Interviewer: The target is a bacterial cytotoxin, or possibly one domain of it, with this sequence: MARRVSAYRFSNTFKKQYQGLPAEIKKSFRTKLALFLEDMDHPSLRIKKIQGTKNRWEGSVTMKYRFTFHVEGDLVVFRAIGTHDILLRESGK

The starting binder is a nanobody, numbered straight along the chain and not by an antibody scheme: QWQLVESGGGLVQAGGSLRLSCTASGFALRGKDSGWYRQTAGNEREWVALISAGGSIKYADSVKGRFTISRDNAKNTVYLQMNSLKPEDTAVYYCTAKKTYPDEGDEVYYWGQGTPVTVSS

This is the structural model for those sequences.
Amino acid sequence: MARRVSAYRFSNTFKKQYQGLPAEIKKSFRTKLALFLEDMDHPSLRIKKIQGTKNRWEGSVTMKYRFTFHVEGDLVVFRAIGTHDILLRESGK
Amino acid sequence: QWQLVESGGGLVQAGGSLRLSCTASGFALRGKDSGWYRQTAGNEREWVALISAGGSIKYADSVKGRFTISRDNAKNTVYLQMNSLKPEDTAVYYCTAKKTYPDEGDEVYYWGQGTPVTVSS
Repeated sequence: MARRVSAYRFSNTFKKQYQGLPAEIKKSFRTKLALFLEDMDHPSLRIKKIQGTKNRWEGSVTMKYRFTFHVEGDLVVFRAIGTHDILLRESGK
Repeated sequence: QWQLVESGGGLVQAGGSLRLSCTASGFALRGKDSGWYRQTAGNEREWVALISAGGSIKYADSVKGRFTISRDNAKNTVYLQMNSLKPEDTAVYYCTAKKTYPDEGDEVYYWGQGTPVTVSS
């Protein structure tokens, strides 16, 4: 059962981090975004809830790069993108 | 309660034409950027055409001269007229809309479910 995403926005943090990514990672994210829009739970995205949060999730761009998001009703809010260090900020430290 | 609904896709022979429609409900297209993207399996969604809130129009190089975007605010509908279709135009076509607040940087992207287009040789 595919969980389709029809609306999203990027946080200001995400936008800033995205601009700083290598071009190859930006392209990889765009490919992963297309999968995400078709099925939020697509296995290749490795979606999982961020421990210690009620509504924050991580997914994979590559082995080294991750993105995070939360859901507001029918709207997905992309929160951060980068290496594993972005996950430290999601746990509220 | 908002939706974008595409229609008009299908199977057509190379050299043929199709007209795609996208009707919004739950929000007005007036004052928003609208456009079309297309996608083949395993690839990112490729931009095709844009009509801005102010009415400016741009096309991807691969479709210039063959495709025409237009918008009818009274019908809350954006169109893509596709002429001289080629097999490489085969894709799922997605209607999009974007609400932008320049000073706040708040951009919400809306997408329809897509309408498949197959161009046979």

Where does it sit?

Designer: Against the target's strand from Ala7 to Phe10, and a helical surface including Arg30, Leu37 and Glu38. The nanobody's CDR3 loop and adjoining framework run along that strand, with backbone hydrogen bonds from Tyr109 to target Tyr8 and from Trp111 to target Ser6. Framework residues Gln39, Glu44 and Arg45 meet the helix. All the structures and binding changes here are computed predictions, not measurements.

Interviewer: Is replacing the binder's Glu107 with Asp, in CDR3, likely to strengthen binding?

Designer: No, it is predicted to be neutral, so the start remains the working design. Glu107 only grazes target Tyr8, Arg9, Phe10 and Lys15, and the shorter Asp grazes just Tyr8 and Arg9. Binder Asp106 picks up a salt bridge with target Lys15, without evident net benefit.

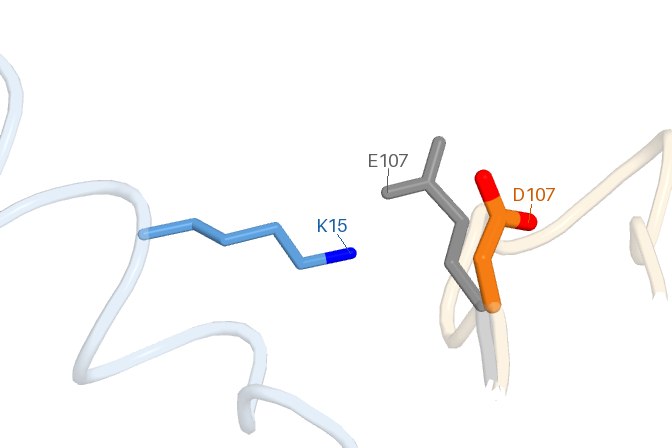
Glu107 to Asp near target Lys15, with the old side chain gray, the new one orange and the target blue. The close-ups each come from a single predicted structure, whose polar contacts are dashed; only those that persist from model to model count as bonds in the text.

Interviewer: What is the net effect of Gly105 to Glu together with Val108 to Gln, both in CDR3?

Designer: A predicted loss, and neither is kept. Gly105's backbone hydrogen-bonds to target Lys15, while Val108 rests against target Arg9. The variant cannot be placed reliably on the target, so its contacts are unknown, and either replacement could be responsible.

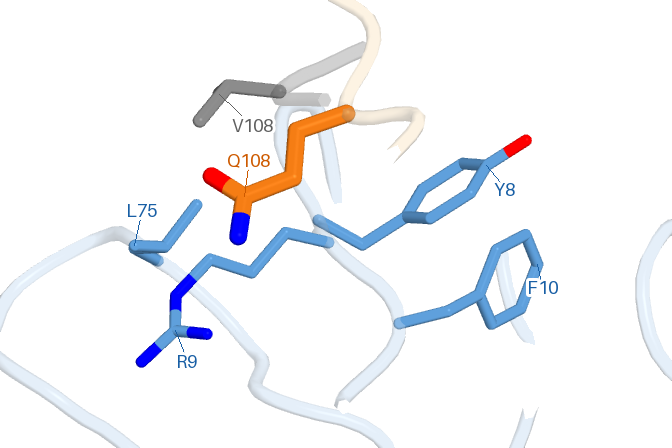
Val108 to Gln, overlaid on the earlier pose, with target Tyr8, Arg9, Phe10 and Leu75.

Interviewer: Should I expect Asp103 to Arg, also in CDR3, to boost binding?

Designer: Yes, a boost is predicted, and this becomes the working design. Neither side chain holds a lasting contact with the target, though binder Trp111 gains a hydrogen bond to target Tyr8. Reversing the charge may change how the loop settles, but that is an inference.

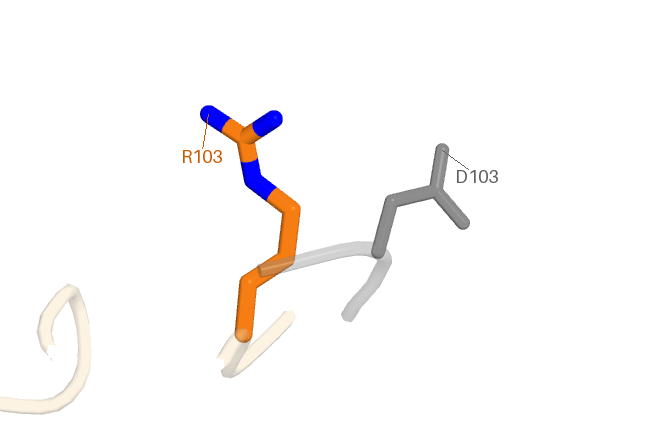
Asp103 to Arg, with the old binder overlaid on the new pose and no target residue near enough to draw.

Interviewer: Are Glu107 to Ala and Tyr109 to Ser likely to strengthen binding as a pair?

Designer: No, they are modelled as neutral, so the working design stands. Ala107 skims target Tyr8 and Arg9 as Glu does. Ser109 keeps the backbone bond and packing with target Tyr8 but loses target Phe10, and binder Trp111 loses its hydrogen bond to Tyr8. Backbone pairing needs no particular side chain, which may explain the tolerance.

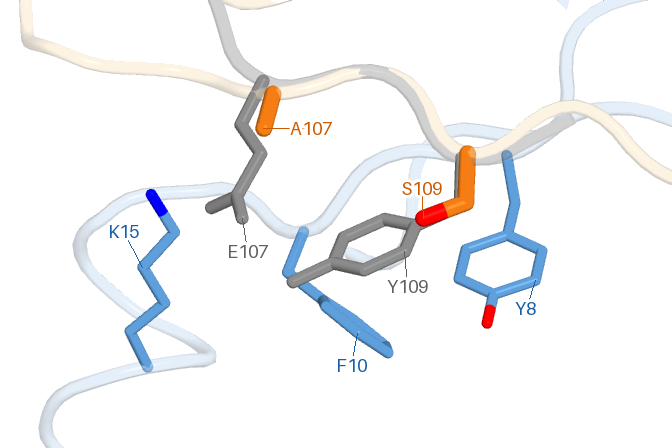
Tyr109 to Ser and Glu107 to Ala, with target Tyr8, Phe10 and Lys15.

Interviewer: What is the net effect of Tyr110 to Phe, at the end of CDR3?

Designer: A gain in predicted binding, and Phe110 is carried forward. Both rings lie against target Ala7. Removing the hydroxyl leaves a less polar partner for alanine's methyl group, but the contacts themselves don't explain the gain.

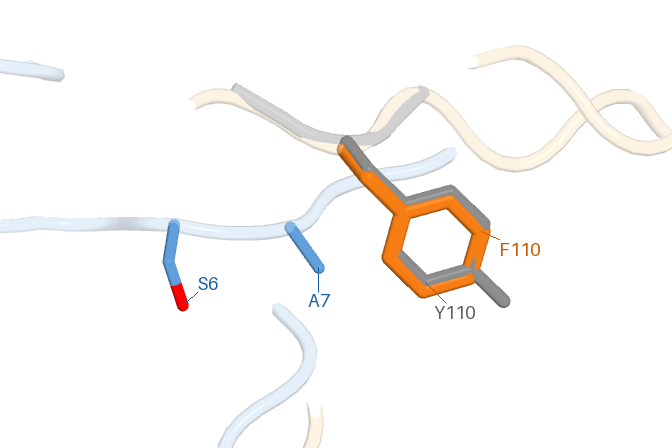
Tyr110 to Phe beside target Ser6 and Ala7.

Interviewer: Should I expect a boost from Tyr109 to Ile?

Designer: No, expect no change, and Tyr109 stays. Ile preserves the backbone bond and packing with target Tyr8 while giving up Phe10. Elsewhere, binder Val108 meets target Leu75, and binder Gln113 gains a backbone hydrogen bond to target Arg4, perhaps offsetting that loss.

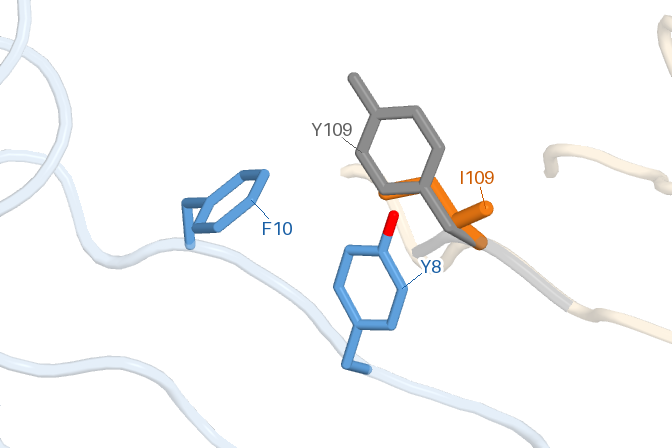
Tyr109 to Ile with target Tyr8 and Phe10.

Interviewer: Is Asp106 to Ile, in CDR3, likely to strengthen binding?

Designer: No, it is predicted to weaken it, and is set aside. Asp106 brushes target Arg9 and Lys15, whereas Ile brushes only Arg9. Binder Glu107 gains a salt bridge with that lysine, but Ile seems to give up a negative charge near basic residues without supplying real packing.

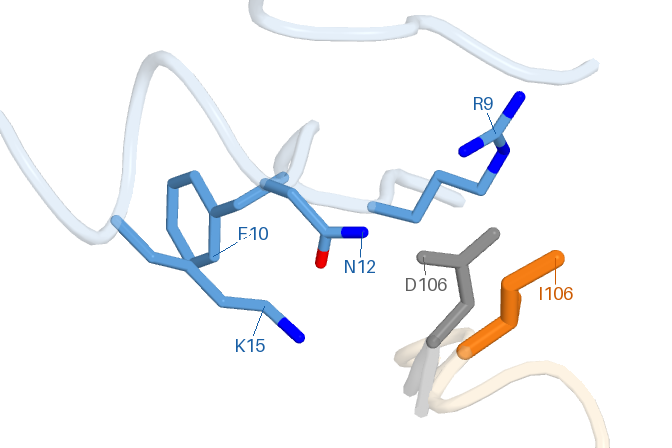
Asp106 to Ile among target Arg9, Phe10, Asn12 and Lys15.

Interviewer: And the net effect of Asp106 to Tyr?

Designer: A computed gain, making this the working design. Tyr106 packs against target Arg9, which Asp hardly reaches, and an aromatic ring plausibly suits arginine's long chain and flat, charged tip. Binder Glu107 also forms a salt bridge with target Lys15, and binder Val108 meets target Leu75, though each contact appears in an earlier design without a gain.

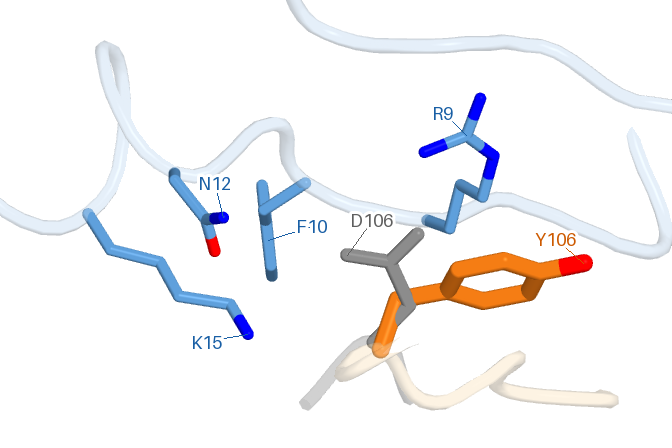
Asp106 to Tyr among target Arg9, Phe10, Asn12 and Lys15.

Interviewer: Should I expect Phe110 to Gln to boost binding?

Designer: No, expect a steep decline, so Phe110 stays. Gln still sits against target Ala7, but a flexible, polar amide probably covers that small nonpolar patch much less well than a ring does.

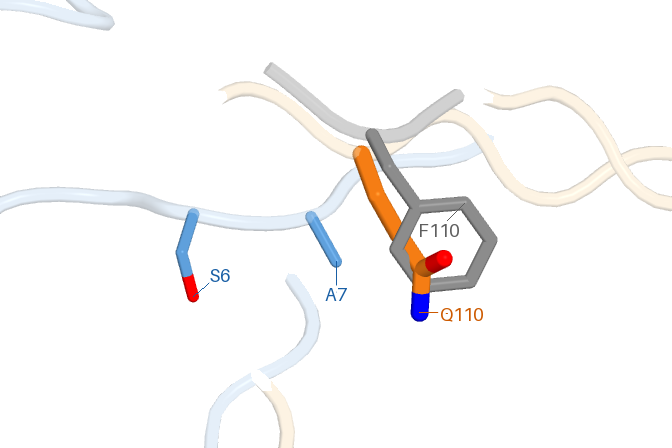
Phe110 to Gln beside target Ser6 and Ala7.

Interviewer: Is Tyr106 to Leu likely to strengthen binding?

Designer: No, predicted binding is far weaker, and Tyr106 is retained. Leu only skims target Arg9 and Lys15, so the packing on Arg9 goes, as does binder Val108's contact with target Leu75. Taken with Ile, this suggests that hydrophobicity alone is not enough here.

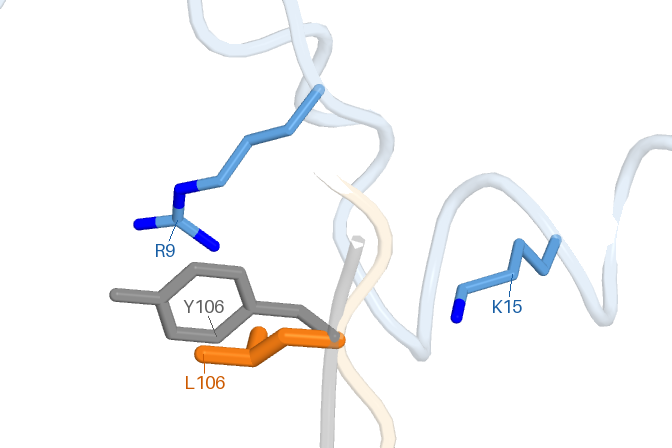
Tyr106 to Leu with target Arg9 and Lys15.

Interviewer: What is the net effect of Glu107 to Asp in the present working design?

Designer: A predicted gain, and Asp107 is adopted. It gives up Glu's salt bridge with target Lys15 and only lightly touches target Tyr8 and Arg9, so the contacts don't account for the result. The same replacement is neutral in the starting design, which suggests that its value depends on the surrounding loop.

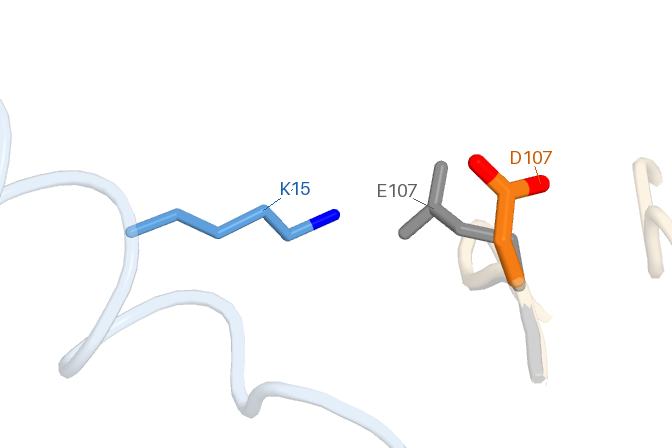
Glu107 to Asp near target Lys15.

Interviewer: Should I expect a boost from Phe110 back to Tyr?

Designer: No, expect about the same binding, and Phe110 remains. Either ring covers target Ala7. Phe's earlier advantage does not recur in this background, so having a ring seems more important than lacking the hydroxyl.

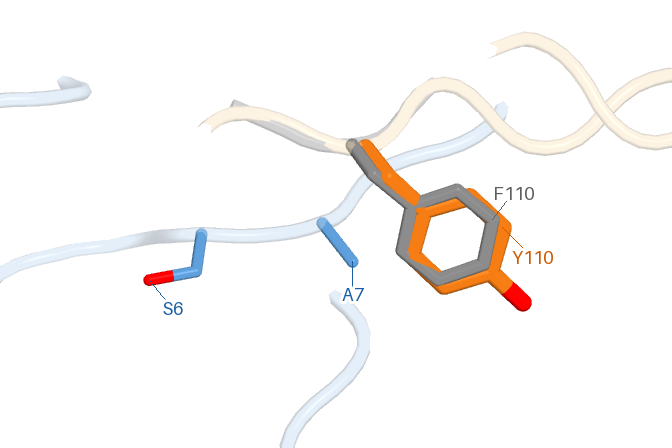
Phe110 to Tyr beside target Ser6 and Ala7.

Interviewer: Is Tyr106 to Gln likely to strengthen binding?

Designer: No, the prediction is weaker binding, so Tyr stays. Gln keeps the packing on target Arg9 and adds a hydrogen bond to it. Elsewhere, binder Trp2 gains contact with target Asp74, while binder Arg45 loses a salt bridge with target Glu38. The new hydrogen bond may be worth less than the ring's broad face, though those other shifts complicate the comparison.

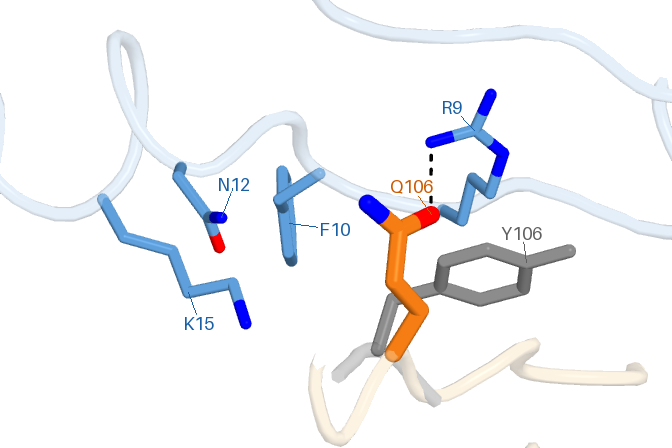
Tyr106 to Gln among target Arg9, Phe10, Asn12 and Lys15.

Interviewer: What is the net effect of Tyr109 to Phe?

Designer: A modelled loss, leaving the working design unchanged. Phe keeps the backbone bond to target Tyr8 and the packing against Tyr8 and Phe10, so the contacts offer no explanation. Nor can the hydroxyl be called essential, since Ile lacks it and is tolerated in an earlier design.

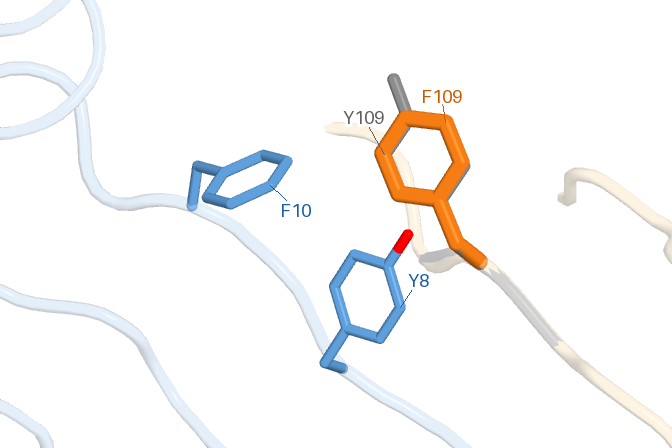
Tyr109 to Phe with target Tyr8 and Phe10.

Interviewer: Should I expect Gly31 to Asp with Lys32 to Ala, both in CDR1, to boost binding?

Designer: Yes, a boost is expected, and both enter the working design. Neither position has a stable target contact before or after, and binder Val108 loses its packing against target Arg9 and Leu75. The pair makes the binder more negative, which might suit a target rich in basic residues, but the contacts give no reason, and neither replacement can be credited alone.

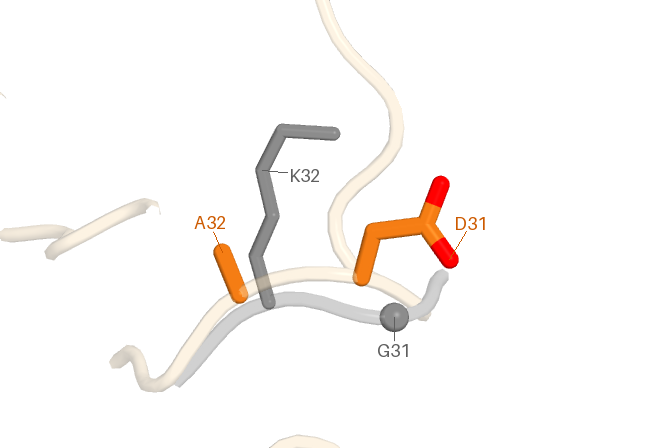
Gly31 to Asp and Lys32 to Ala, with no target residue near enough to draw.

Interviewer: Is Tyr106 to Glu with Tyr109 to Met likely to strengthen binding?

Designer: No, the pair is predicted to weaken it and is dropped. In place of the ring's packing, Glu106 forms a salt bridge with target Arg9, lies against target Ser11 and Asn12, and hydrogen-bonds to Asn12's backbone. Met109 keeps the backbone bond and packing with target Tyr8 but loses Phe10. Binder Val108 regains target Arg9, while binder Trp111 loses its hydrogen bond to target Tyr8. The new polar contacts may not repay the cost of shedding water, but the two replacements cannot be separated.

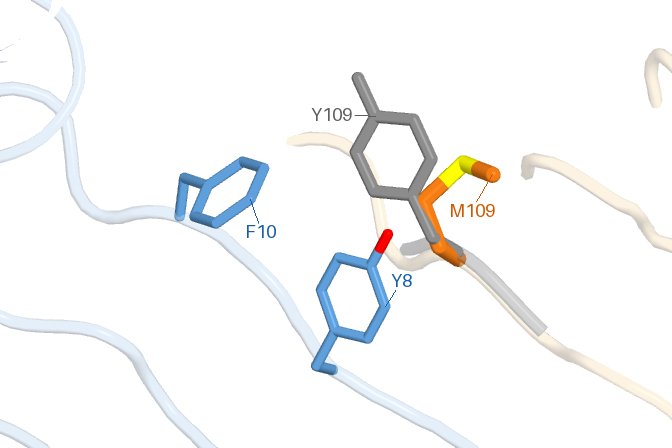
Tyr109 to Met with target Tyr8 and Phe10.

Interviewer: What is the net effect of Tyr106 to Gln with the CDR1 replacements in place?

Designer: Again a predicted loss, and Tyr106 stays. Gln packs against target Arg9, as Tyr does, and hydrogen-bonds to it. This time no contacts shift elsewhere, which supports the inference that the ring itself matters.

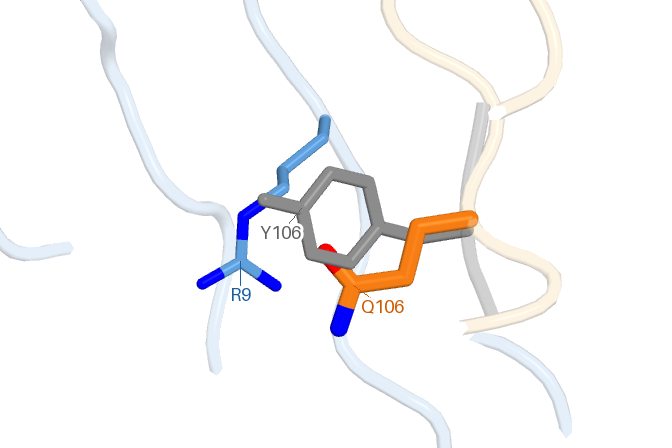
Tyr106 to Gln beside target Arg9.

Interviewer: Should I expect a boost from Gly105 to Trp combined with Tyr106 to Gln?

Designer: No, expect a large decline, and neither is kept. Gly105 has no persistent target contact in the working design, and Trp merely grazes target Lys15. Gln106 makes the same packing and hydrogen bond with target Arg9 as before. Since Gln alone costs less, Trp appears to add a penalty, perhaps because the loop needs glycine's small size or flexibility.

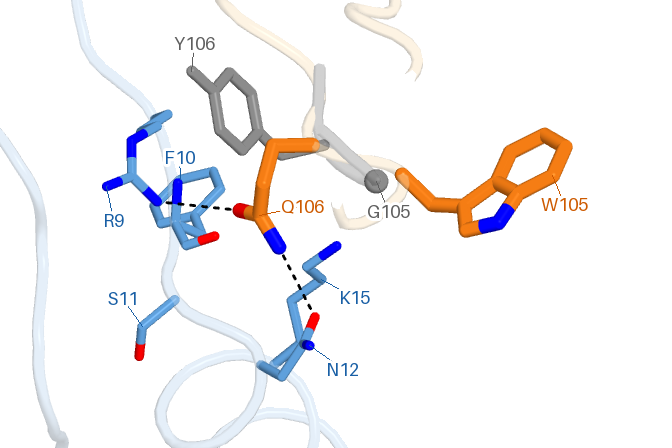
Gly105 to Trp and Tyr106 to Gln, with target Arg9, Phe10, Ser11, Asn12 and Lys15.

Interviewer: Which design ranks highest overall?

Designer: The one carrying Gly31 to Asp, Lys32 to Ala, Asp103 to Arg, Asp106 to Tyr, Glu107 to Asp and Tyr110 to Phe. Its predicted binding is far better than the start's, and its interface is modelled with confidence.

Its sequence is: QWQLVESGGGLVQAGGSLRLSCTASGFALRDADSGWYRQTAGNEREWVALISAGGSIKYADSVKGRFTISRDNAKNTVYLQMNSLKPEDTAVYYCTAKKTYPREGYDVYFWGQGTPVTVSS

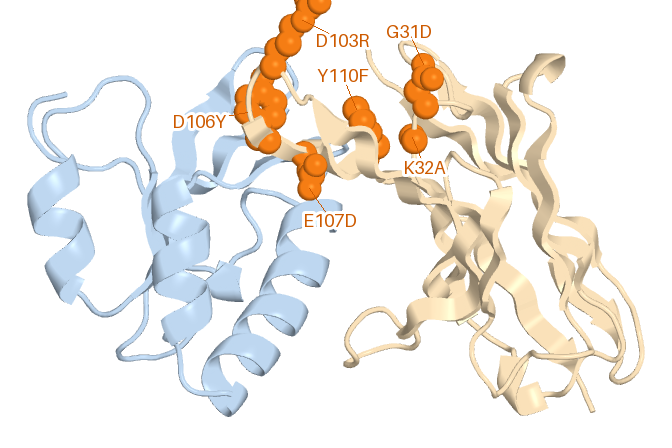
The whole final complex, with the target pale blue, the binder pale orange and side chains that differ from the start as orange spheres.

Interviewer: What does this target want from a binder?

Designer: The predictions favor backbone pairing along its strand, from binder Tyr109 to target Tyr8 and binder Trp111 to target Ser6, with aromatic side chains around it. Trp111 also lies against target Tyr8 and Leu37. On the helix, binder Glu44 pairs with target Arg30, and binder Arg45 and Tyr94 engage target Glu38. Binder Trp2 and Gln113 meet target Asp74 and Arg4, respectively. None of those framework positions is varied, so their roles rest on the modelled structure alone.

In CDR3, the clearest predicted preferences are Tyr at 106 against target Arg9, and Phe or Tyr at 110 over target Ala7. Position 109 tolerates some smaller side chains, yet nothing tried beats Tyr, and Phe falls short. Arg103, Asp107 in the later background, and the CDR1 pair are favored despite little or no direct contact. The predictions argue against Ile, Leu or Gln at 106, Gln at 110 and, less certainly, bulk in place of Gly105. On this surface, an extra hydrogen bond appears to be a poor trade for a well-placed ring.